Side-chain chemistry of a nanobody against a Pseudomonas glutamine amidotransferase domain-containing protein

The site on this Pseudomonas glutamine amidotransferase domain-containing protein posed a mixed chemical problem. Its loops and helices placed aromatic rings and prolines, which favor burial, beside charged groups, which are costly to remove from water.

Target sequence: MKKIACIQHLAEEGPGALADWALGRDVAIELFRGDLGQLPTHEDYDAYVLLGGPFNVVGADCPPWLEQEKVWLGNLLRKAKPVLGICLGGQLLADRLGAQVAPIDHPEGGWCEVELIGDGEDGGQNMQVLQWHERGFALPAGARHLARGSDWENQAYSVGDGMIGLQFHPEWTPQIVKALNHRFTAESPLPMPSPSDEARYARMHQWFFGLLDRWSASWSK

Starting nanobody (VHH) sequence: DVQLVESGGGLVQAGGSLRLSCAASGFTYSDYEDYWGRQAPGKGREWVSGILVGVDRTYYADSVKGRFTISRDNAKNTLYLQMNNLKPEDTALYYCARGILGPFYRTYWGQGTQVTVSS

Computed backbone of the complex, before any changes:
Amino acid sequence: MKKIACIQHLAEEGPGALADWALGRDVAIELFRGDLGQLPTHEDYDAYVLLGGPFNVVGADCPPWLEQEKVWLGNLLRKAKPVLGICLGGQLLADRLGAQVAPIDHPEGGWCEVELIGDGEDGGQNMQVLQWHERGFALPAGARHLARGSDWENQAYSVGDGMIGLQFHPEWTPQIVKALNHRFTAESPLPMPSPSDEARYARMHQWFFGLLDRWSASWSK
Amino acid sequence: DVQLVESGGGLVQAGGSLRLSCAASGFTYSDYEDYWGRQAPGKGREWVSGILVGVDRTYYADSVKGRFTISRDNAKNTLYLQMNNLKPEDTALYYCARGILGPFYRTYWGQGTQVTVSS
């Protein structure tokens, strides 16, 4: 059985659709609360997922536990372990790969459109995704650019076969969005889920499952 | 106006104890983390200890584990640092910080209180 170590940084931002994919593929997930200082103590995992959170990966607002996570991630990358980063996690991965993470001119929230890049069946297609960020990443050296947006260019990247960074939240489910809206109330830009959103969630999750299938096919263990 | 005010610093002989306080005021957001940091002359800032909101979890730097104890009185909105078995290398400006867990995390800092440990 393949096993993922998944680093969660906020109680409301769990693995979401990643857990649905894992269950359907007989993949085990072990959760770690990075915001509580919990990180894997060994490396006997097939891959690692870094989830989102409201934190800044650089500067004075980077909390001590996130500095610890950056050191840990650096060690994983030197060992070429497969890593998928989502939002904060995509920024952490980019930072550890030497790319700048900085504020963006037009913060994104709610449903936004991205253009998928590449020579596969999805290339050139637009997709609606859930967003909530005020910072973005530059592309790491040698990265393939996987998705772009009109308000922020760098929406997804890969480095080699094993490292993937996403700025948007393909893992978010209606349940996660409801929990975030409950916690942040009027400060949340996320529309309350309704039946009219079902097709958008389904398309985004379908794309995410395809990405996960291709990414997991590259795991060496 | 948000404000963090430290007190309780001073001069103490090695092996002695001090209790620092940090009074918080003007904060309206209920989800936050509290930290103590310090800065020795000519050195960078380092985190000393912290309390995470919602899980009663504490953090200690390796250099202070077993000697320092962080605590918080929510009714008084006051953060404490009990410092025992003080060493000359503990000499620093000690400041408290509050990280607000809003939609985007933001840190606020106090002005600091001096602790000087004589050998």
């Amino acid at each position: 059985m393949k096993k993922i170590a998944c680093i969660q940084h906020l109680a409301e931002e769990g693995p979401g659709a990643l857990a649905d994919w894992a269950l359907g593929r007989d993949v085990a997930i072990e959760l770690f609360r990075g915001d509580l200082g919990q990180l894997p103590t060994h490396e006997d995992y097939d891959a690692y997922v870094l989830l989102g959170g409201p934190f800044n990966v650089v500067g004075a607002d980077c909390p001590p536990w996130l500095e610890q996570e950056k050191v840990w991630l650096g060690n994983l990358l030197r060992k070429a372990k497969p890593v998928l980063g989502i939002c904060l996690g995509g920024q952490l991965l980019a930072d550890r790969l030497g790319a700048q993470v900085a504020p963006i001119d037009h913060p994104e929230g709610g449903w936004c459109e991205v253009e998928l890049i590449g020579d596969g069946e999805d290339g050139g297609q637009n997709m609606q995704v859930l967003q909530w960020h005020e910072r973005g990443f530059a592309l790491p050296a040698g990265a393939r650019h996987l998705a772009r947006g009109s308000d922020w260019e760098n929406q997804a990247y890969s480095v080699g076969d094993g490292m993937i960074g996403l700025q948007f939240h393909p893992e978010w489910t209606p349940q996660i969005v409801k929990a975030l809206n409950h916690r942040f109330t009027a400060e949340s830009p996320l529309p309350m889920p309704s039946p009219s959103d079902e097709a958008r969630y389904a398309r985004m999750h379908q794309w995410f499952f395809g990405l996960l299938d291709r990414w997991s096919a590259s795991w060496s263990k | 106006d948000v404000q963090l005010v430290e007190s309780g610093g001073g001069l103490v002989q090695a092996g002695g104890s001090l209790r620092l306080s940090c009074a918080a005021s003007g904060f309206t957001y209920s989800d936050y983390e509290d930290y103590w940091g310090r800065q020795a002359p000519g050195k960078g800032r380092e985190w000393v200890s912290g309390i995470l909101v919602g899980v009663d979890r504490t953090y200690y730097a390796d250099s202070v584990k077993g000697r320092f104890t962080i605590s918080r009185d929510n009714a008084k909105n006051t953060l404490y640092l009990q410092m025992n078995n003080l060493k000359p290398e503990d000499t620093a400006l000690y400041y408290c910080a509050r990280g607000i867990l809003g939609p985007f995390y933001r840190t606020y800092w106090g002005q600091g209180t001096q602790v000087t440990v004589s050998s």

All structures and binding effects here were predicted by computation, not observed in experiments. Each round was compared with the parent, the best design up to that point. Mutations always refer to the binder, and numbering runs sequentially along each chain rather than following an antibody scheme.

Round 1. Leu52Arg, in CDR2, outperformed the starting design in silico. Leucine had rested against target Leu36, whereas arginine formed a salt bridge with target Asp35 and a hydrogen bond to its backbone. These bonds apparently outweighed the nearby positive charge of target Arg33, and the mutation was kept.

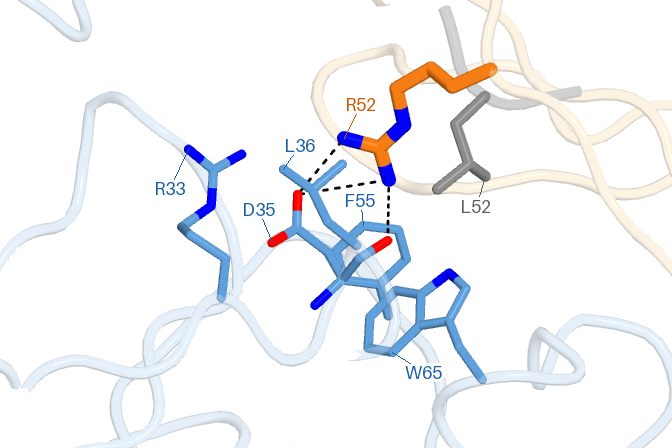
Leu52Arg is shown with the old side chain in gray, the new one in orange and target residues, including Arg33, Asp35 and Leu36, in blue. Here and below, any dashes link polar atoms that lie close in one sampled model; the text counts only contacts that most of the models share.

Round 2. Leu101Ile, in CDR3, outperformed the parent in silico and was carried forward. Both isomers touched target Phe55, while hydrogen bonds elsewhere were both gained and lost. Branching nearer the backbone may have suited the loop, but the contacts offered no clear explanation.

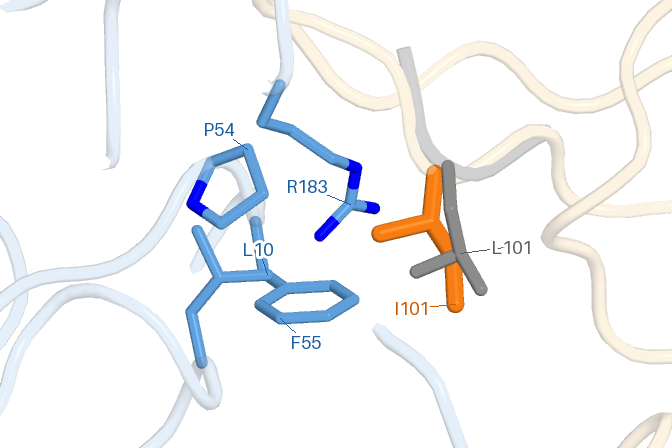
Leu101Ile is shown near target Pro54, Phe55 and Arg183.

Round 3. The CDR3 pair Ile101Val/Phe104Asn underperformed in silico. Valine still met target Phe55. Phenylalanine had lain against target Trp132, His133 and Glu134, but asparagine only hydrogen-bonded to Glu134, which also lost its salt bridge to binder Arg106. Lost aromatic packing was a plausible cause, although neither mutation was tested alone.

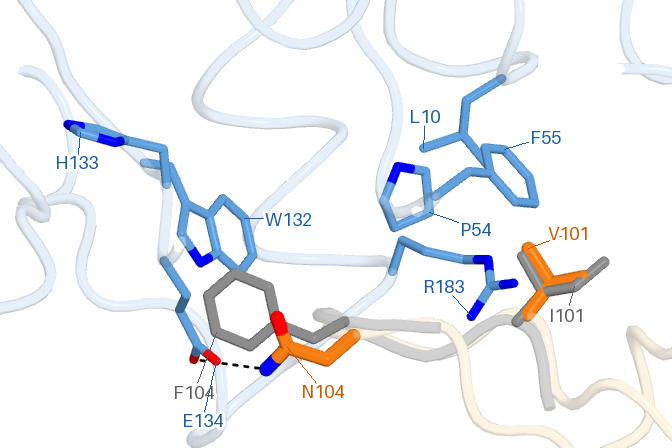
Ile101Val/Phe104Asn appears with target Phe55, Trp132, His133 and Glu134.

Round 4. With Val55Glu/Phe104Tyr, the design underperformed the parent in silico. In CDR2, glutamate kept valine's contact with target Leu36 and paired with target Arg33, but sat near the like charge of target Asp35. Tyrosine gained a hydrogen bond to target Trp132 and gave up packing against target His133.

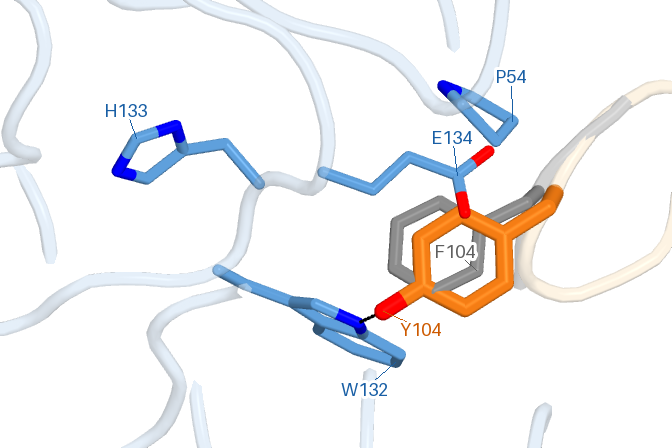
Phe104Tyr is drawn beside target Trp132, His133 and Glu134.

Round 5. Phe104Tyr alone roughly matched the parent in silico and was not adopted. It again traded contact with target His133 for a hydrogen bond to target Trp132. This pointed to Val55Glu as the liability in round 4, perhaps through charge repulsion or the cost of partly burying a carboxylate.

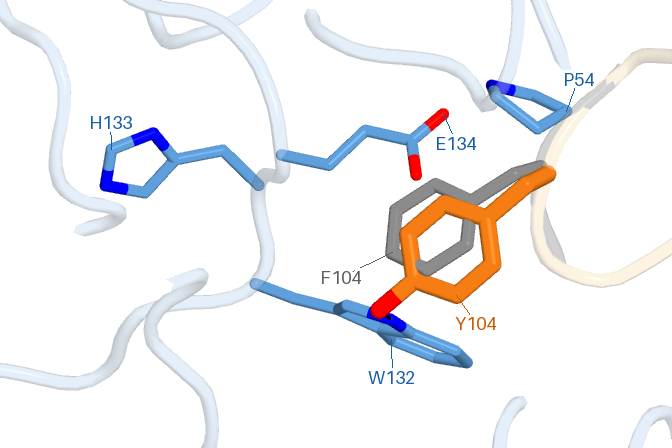
Target Pro54, Trp132, His133 and Glu134 are shown around Phe104Tyr.

Round 6. Phe104Leu/Tyr105Asn, both in CDR3, underperformed by a wide margin in silico. Leucine held none of phenylalanine's contacts steadily. Asparagine, like the tyrosine before it, engaged target Pro54 and Phe55, and it added hydrogen bonds to target Asn56, yet the nanobody shifted position. The two rings may together have helped to seat the loop.

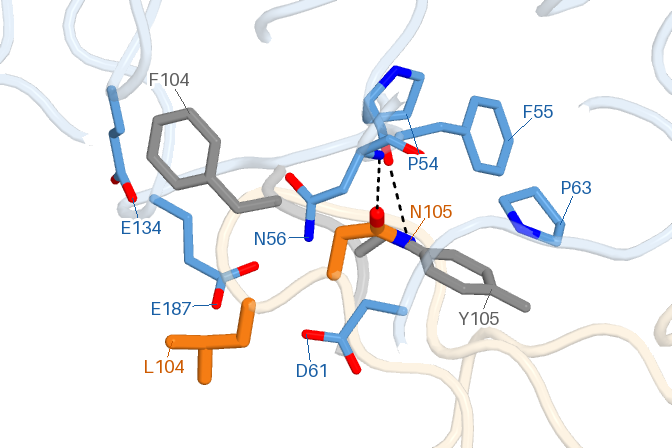
Phe104Leu/Tyr105Asn appears with target Pro54, Phe55, Asn56 and Glu134.

Round 7. Tyr105Val underperformed the parent in silico. Valine touched target Phe55 and Asn56, but the backbone hydrogen bond to target Pro54 disappeared. Binder Phe104 also came away from target Trp132 and His133, suggesting that tyrosine had helped to position its neighbor.

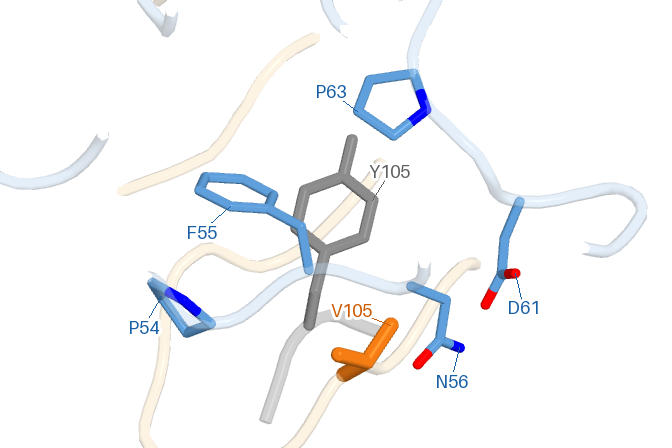
Tyr105Val is shown beside target Pro54, Phe55 and Asn56.

Round 8. Arg106Lys, in CDR3, made little difference in silico, and arginine stayed. The salt bridge to target Glu134 gave way to a glancing contact with target Asp61. That bridge probably contributed little overall, as is common when water competes for both charges.

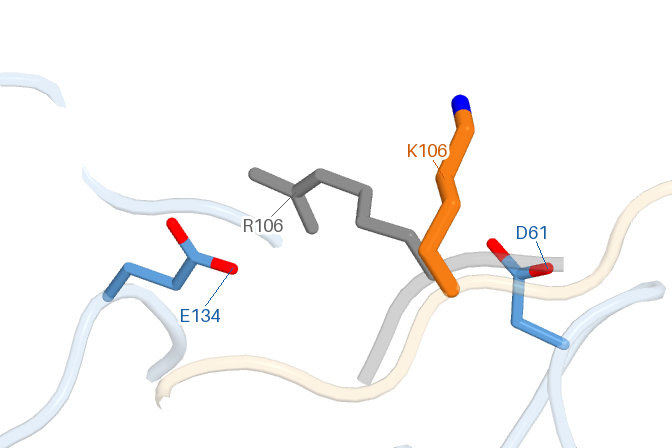
Arg106Lys is drawn with target Asp61 and Glu134.

Round 9. In CDR1, Tyr35Phe performed about as well as the parent in silico and was not retained. Either ring lay against target Pro64, so the hydroxyl appeared dispensable.

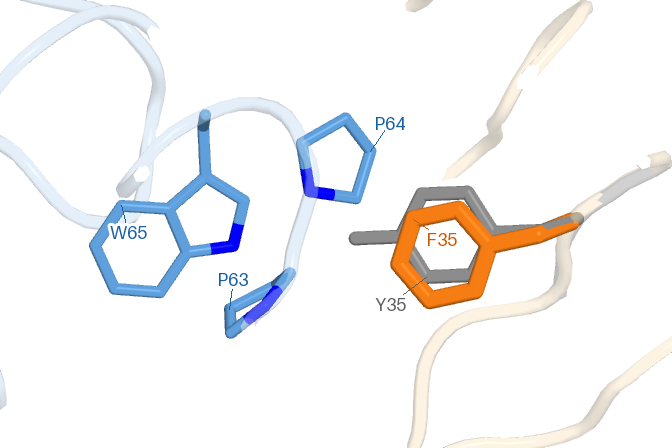
Tyr35Phe appears near target Pro63, Pro64 and Trp65.

Round 10. Arg52Leu/Thr107Ala underperformed in silico. Leucine returned to target Leu36, giving up the salt bridge to target Asp35. In CDR3, alanine lacked threonine's side-chain hydrogen bond to target Asp61 but bonded to it through the backbone. Round 1 made the lost arginine a likely contributor, while alanine's share remained unresolved.

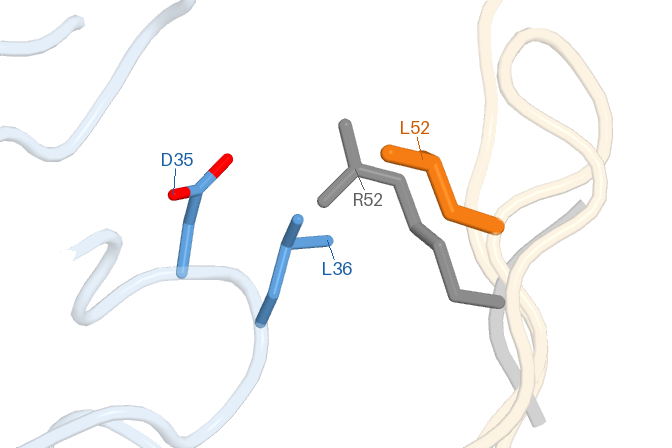
Arg52Leu is shown with target Asp35 and Leu36.

Round 11. Thr107Ile came out about level with the parent in silico, so threonine remained. Isoleucine still nestled against target Asp61, with a backbone hydrogen bond replacing the side-chain one. The position therefore did not seem to require a hydroxyl.

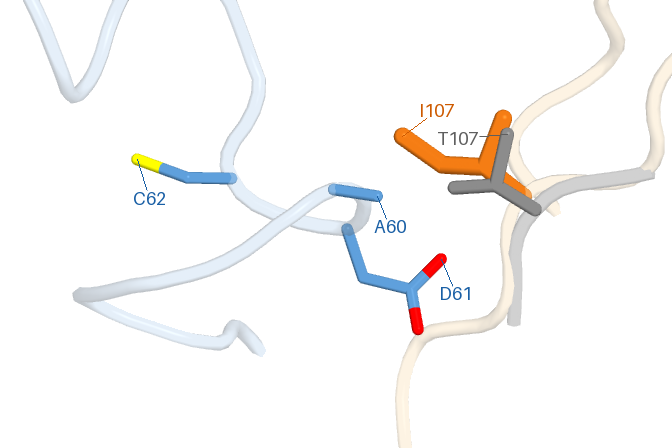
Thr107Ile is drawn beside target Ala60, Asp61 and Cys62.

Round 12. The CDR2 pair Val53Ser/Arg57Tyr outperformed the parent in silico, and both mutations were kept. Neither residue at position 53 made a lasting target contact. Arginine had touched target Leu36 and hydrogen-bonded to its backbone, whereas tyrosine spread across target Leu36 and Gly37. A flat ring may suit the exposed backbone at a glycine, though an indirect effect of serine could not be excluded.

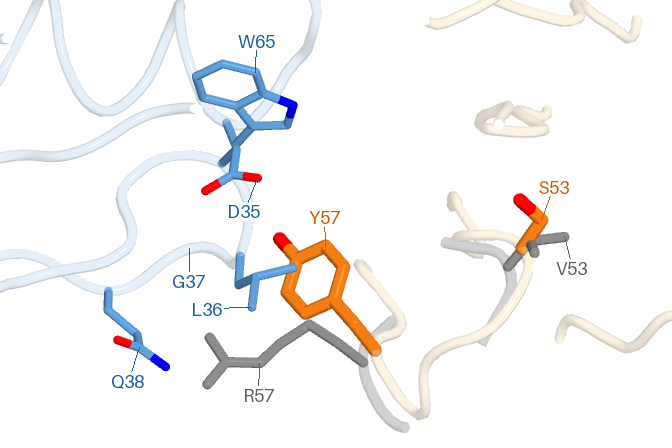
Val53Ser/Arg57Tyr appears with target Asp35, Leu36 and Gly37.

Round 13. Tyr59Asn/Tyr105Arg greatly underperformed the new parent in silico. Binder Tyr59, in CDR2, had covered target Pro64, and binder Tyr105 had engaged target Pro54, Phe55, Asn56 and Asp61. The variant could not be placed reliably on the target, so its contacts were unknown. Removing rings from two patches may have left too little to orient it.

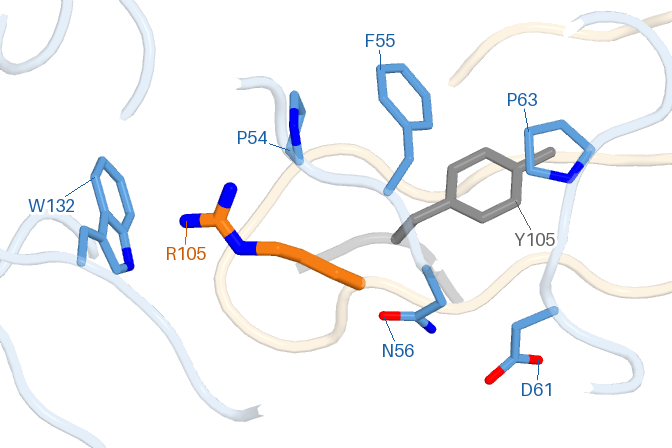
Tyr105Arg is shown with target Pro54, Phe55, Asn56 and Asp61.

Round 14. A single mutation, Tyr35Glu, underperformed severely in silico. Glutamate still reached target Pro64, so contacts alone did not explain the drop. Since phenylalanine had been tolerated here, the likely problem was placing a charge where a ring had covered the nonpolar proline.

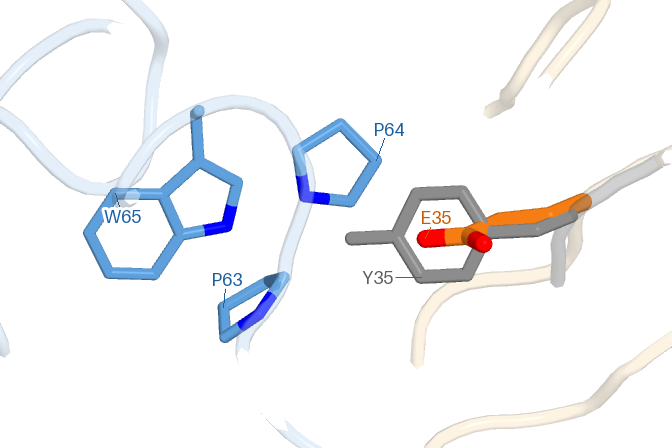
Tyr35Glu is drawn near target Pro63, Pro64 and Trp65.

Round 15. With Tyr57Ala/Pro103Ser, the design underperformed heavily in silico. Alanine retained target Leu36 but no longer reached target Gly37. In CDR3, serine kept proline's contacts with target Trp132 and Glu187 but lost target Phe184, and binder Phe104 parted from target Trp132 and His133. Reduced packing and a looser loop may both have contributed.

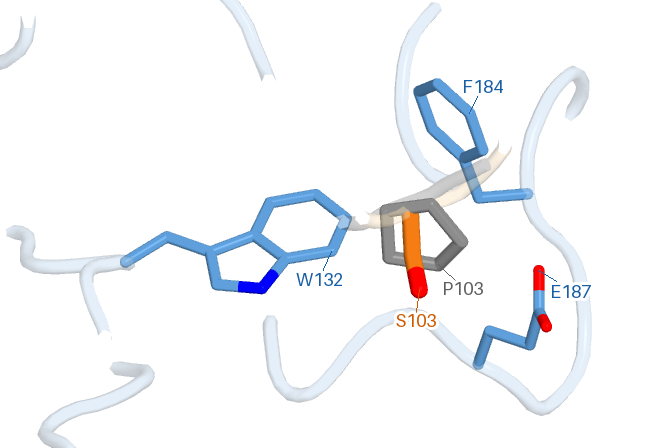
Pro103Ser appears beside target Trp132, Phe184 and Glu187.

Round 16. Arg52Leu on its own underperformed the parent in silico. Contact with target Leu36 replaced the salt bridge to target Asp35 and the hydrogen bond to its backbone. This mirrored round 1 and supported a preference for arginine here.

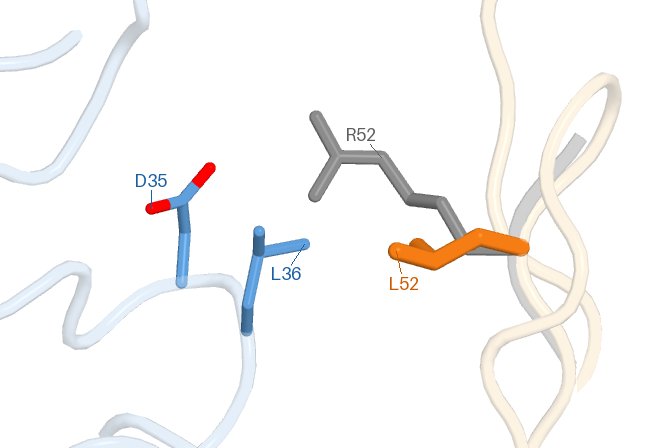
Target Asp35 and Leu36 are shown beside Arg52Leu.

The best design came from round 12 and carried Leu52Arg/Val53Ser/Arg57Tyr/Leu101Ile. It far outperformed the starting nanobody in silico, and its interface was predicted with confidence.

Final sequence: DVQLVESGGGLVQAGGSLRLSCAASGFTYSDYEDYWGRQAPGKGREWVSGIRSGVDYTYYADSVKGRFTISRDNAKNTLYLQMNNLKPEDTALYYCARGIIGPFYRTYWGQGTQVTVSS

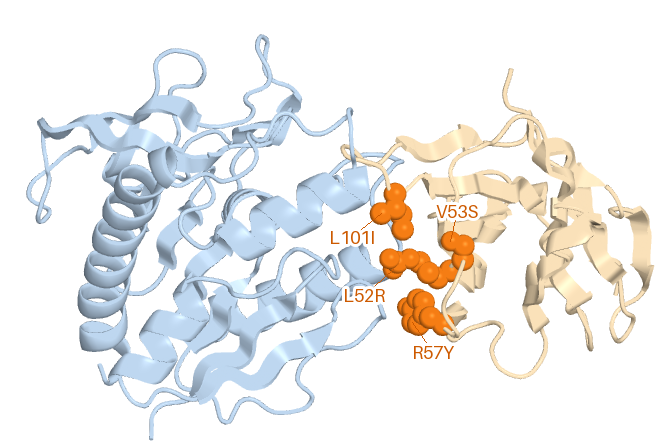
The whole final complex is shown with the target in pale blue, the binder in pale orange and the side chains that differ from the start as orange spheres.

The predictions favored a binder that covered this site with rings and used charge selectively. In CDR3, that meant Ile101 and Tyr105 against target Phe55, Pro103 against target Trp132 and Phe184, and phenylalanine or tyrosine at 104 beside target Trp132. In CDR2, they favored Arg52 paired with target Asp35 and, in combination with Ser53, Tyr57 over target Leu36 and Gly37. Target Pro64 was best met by an aromatic residue at binder position 35, alongside binder Trp47 and Tyr59. Binder positions 106 and 107 were more forgiving, accepting lysine and isoleucine respectively. The predictions argued against glutamate at binder position 35 and probably 55, and against trading the interface rings for smaller or more polar side chains, even when these offered new hydrogen bonds.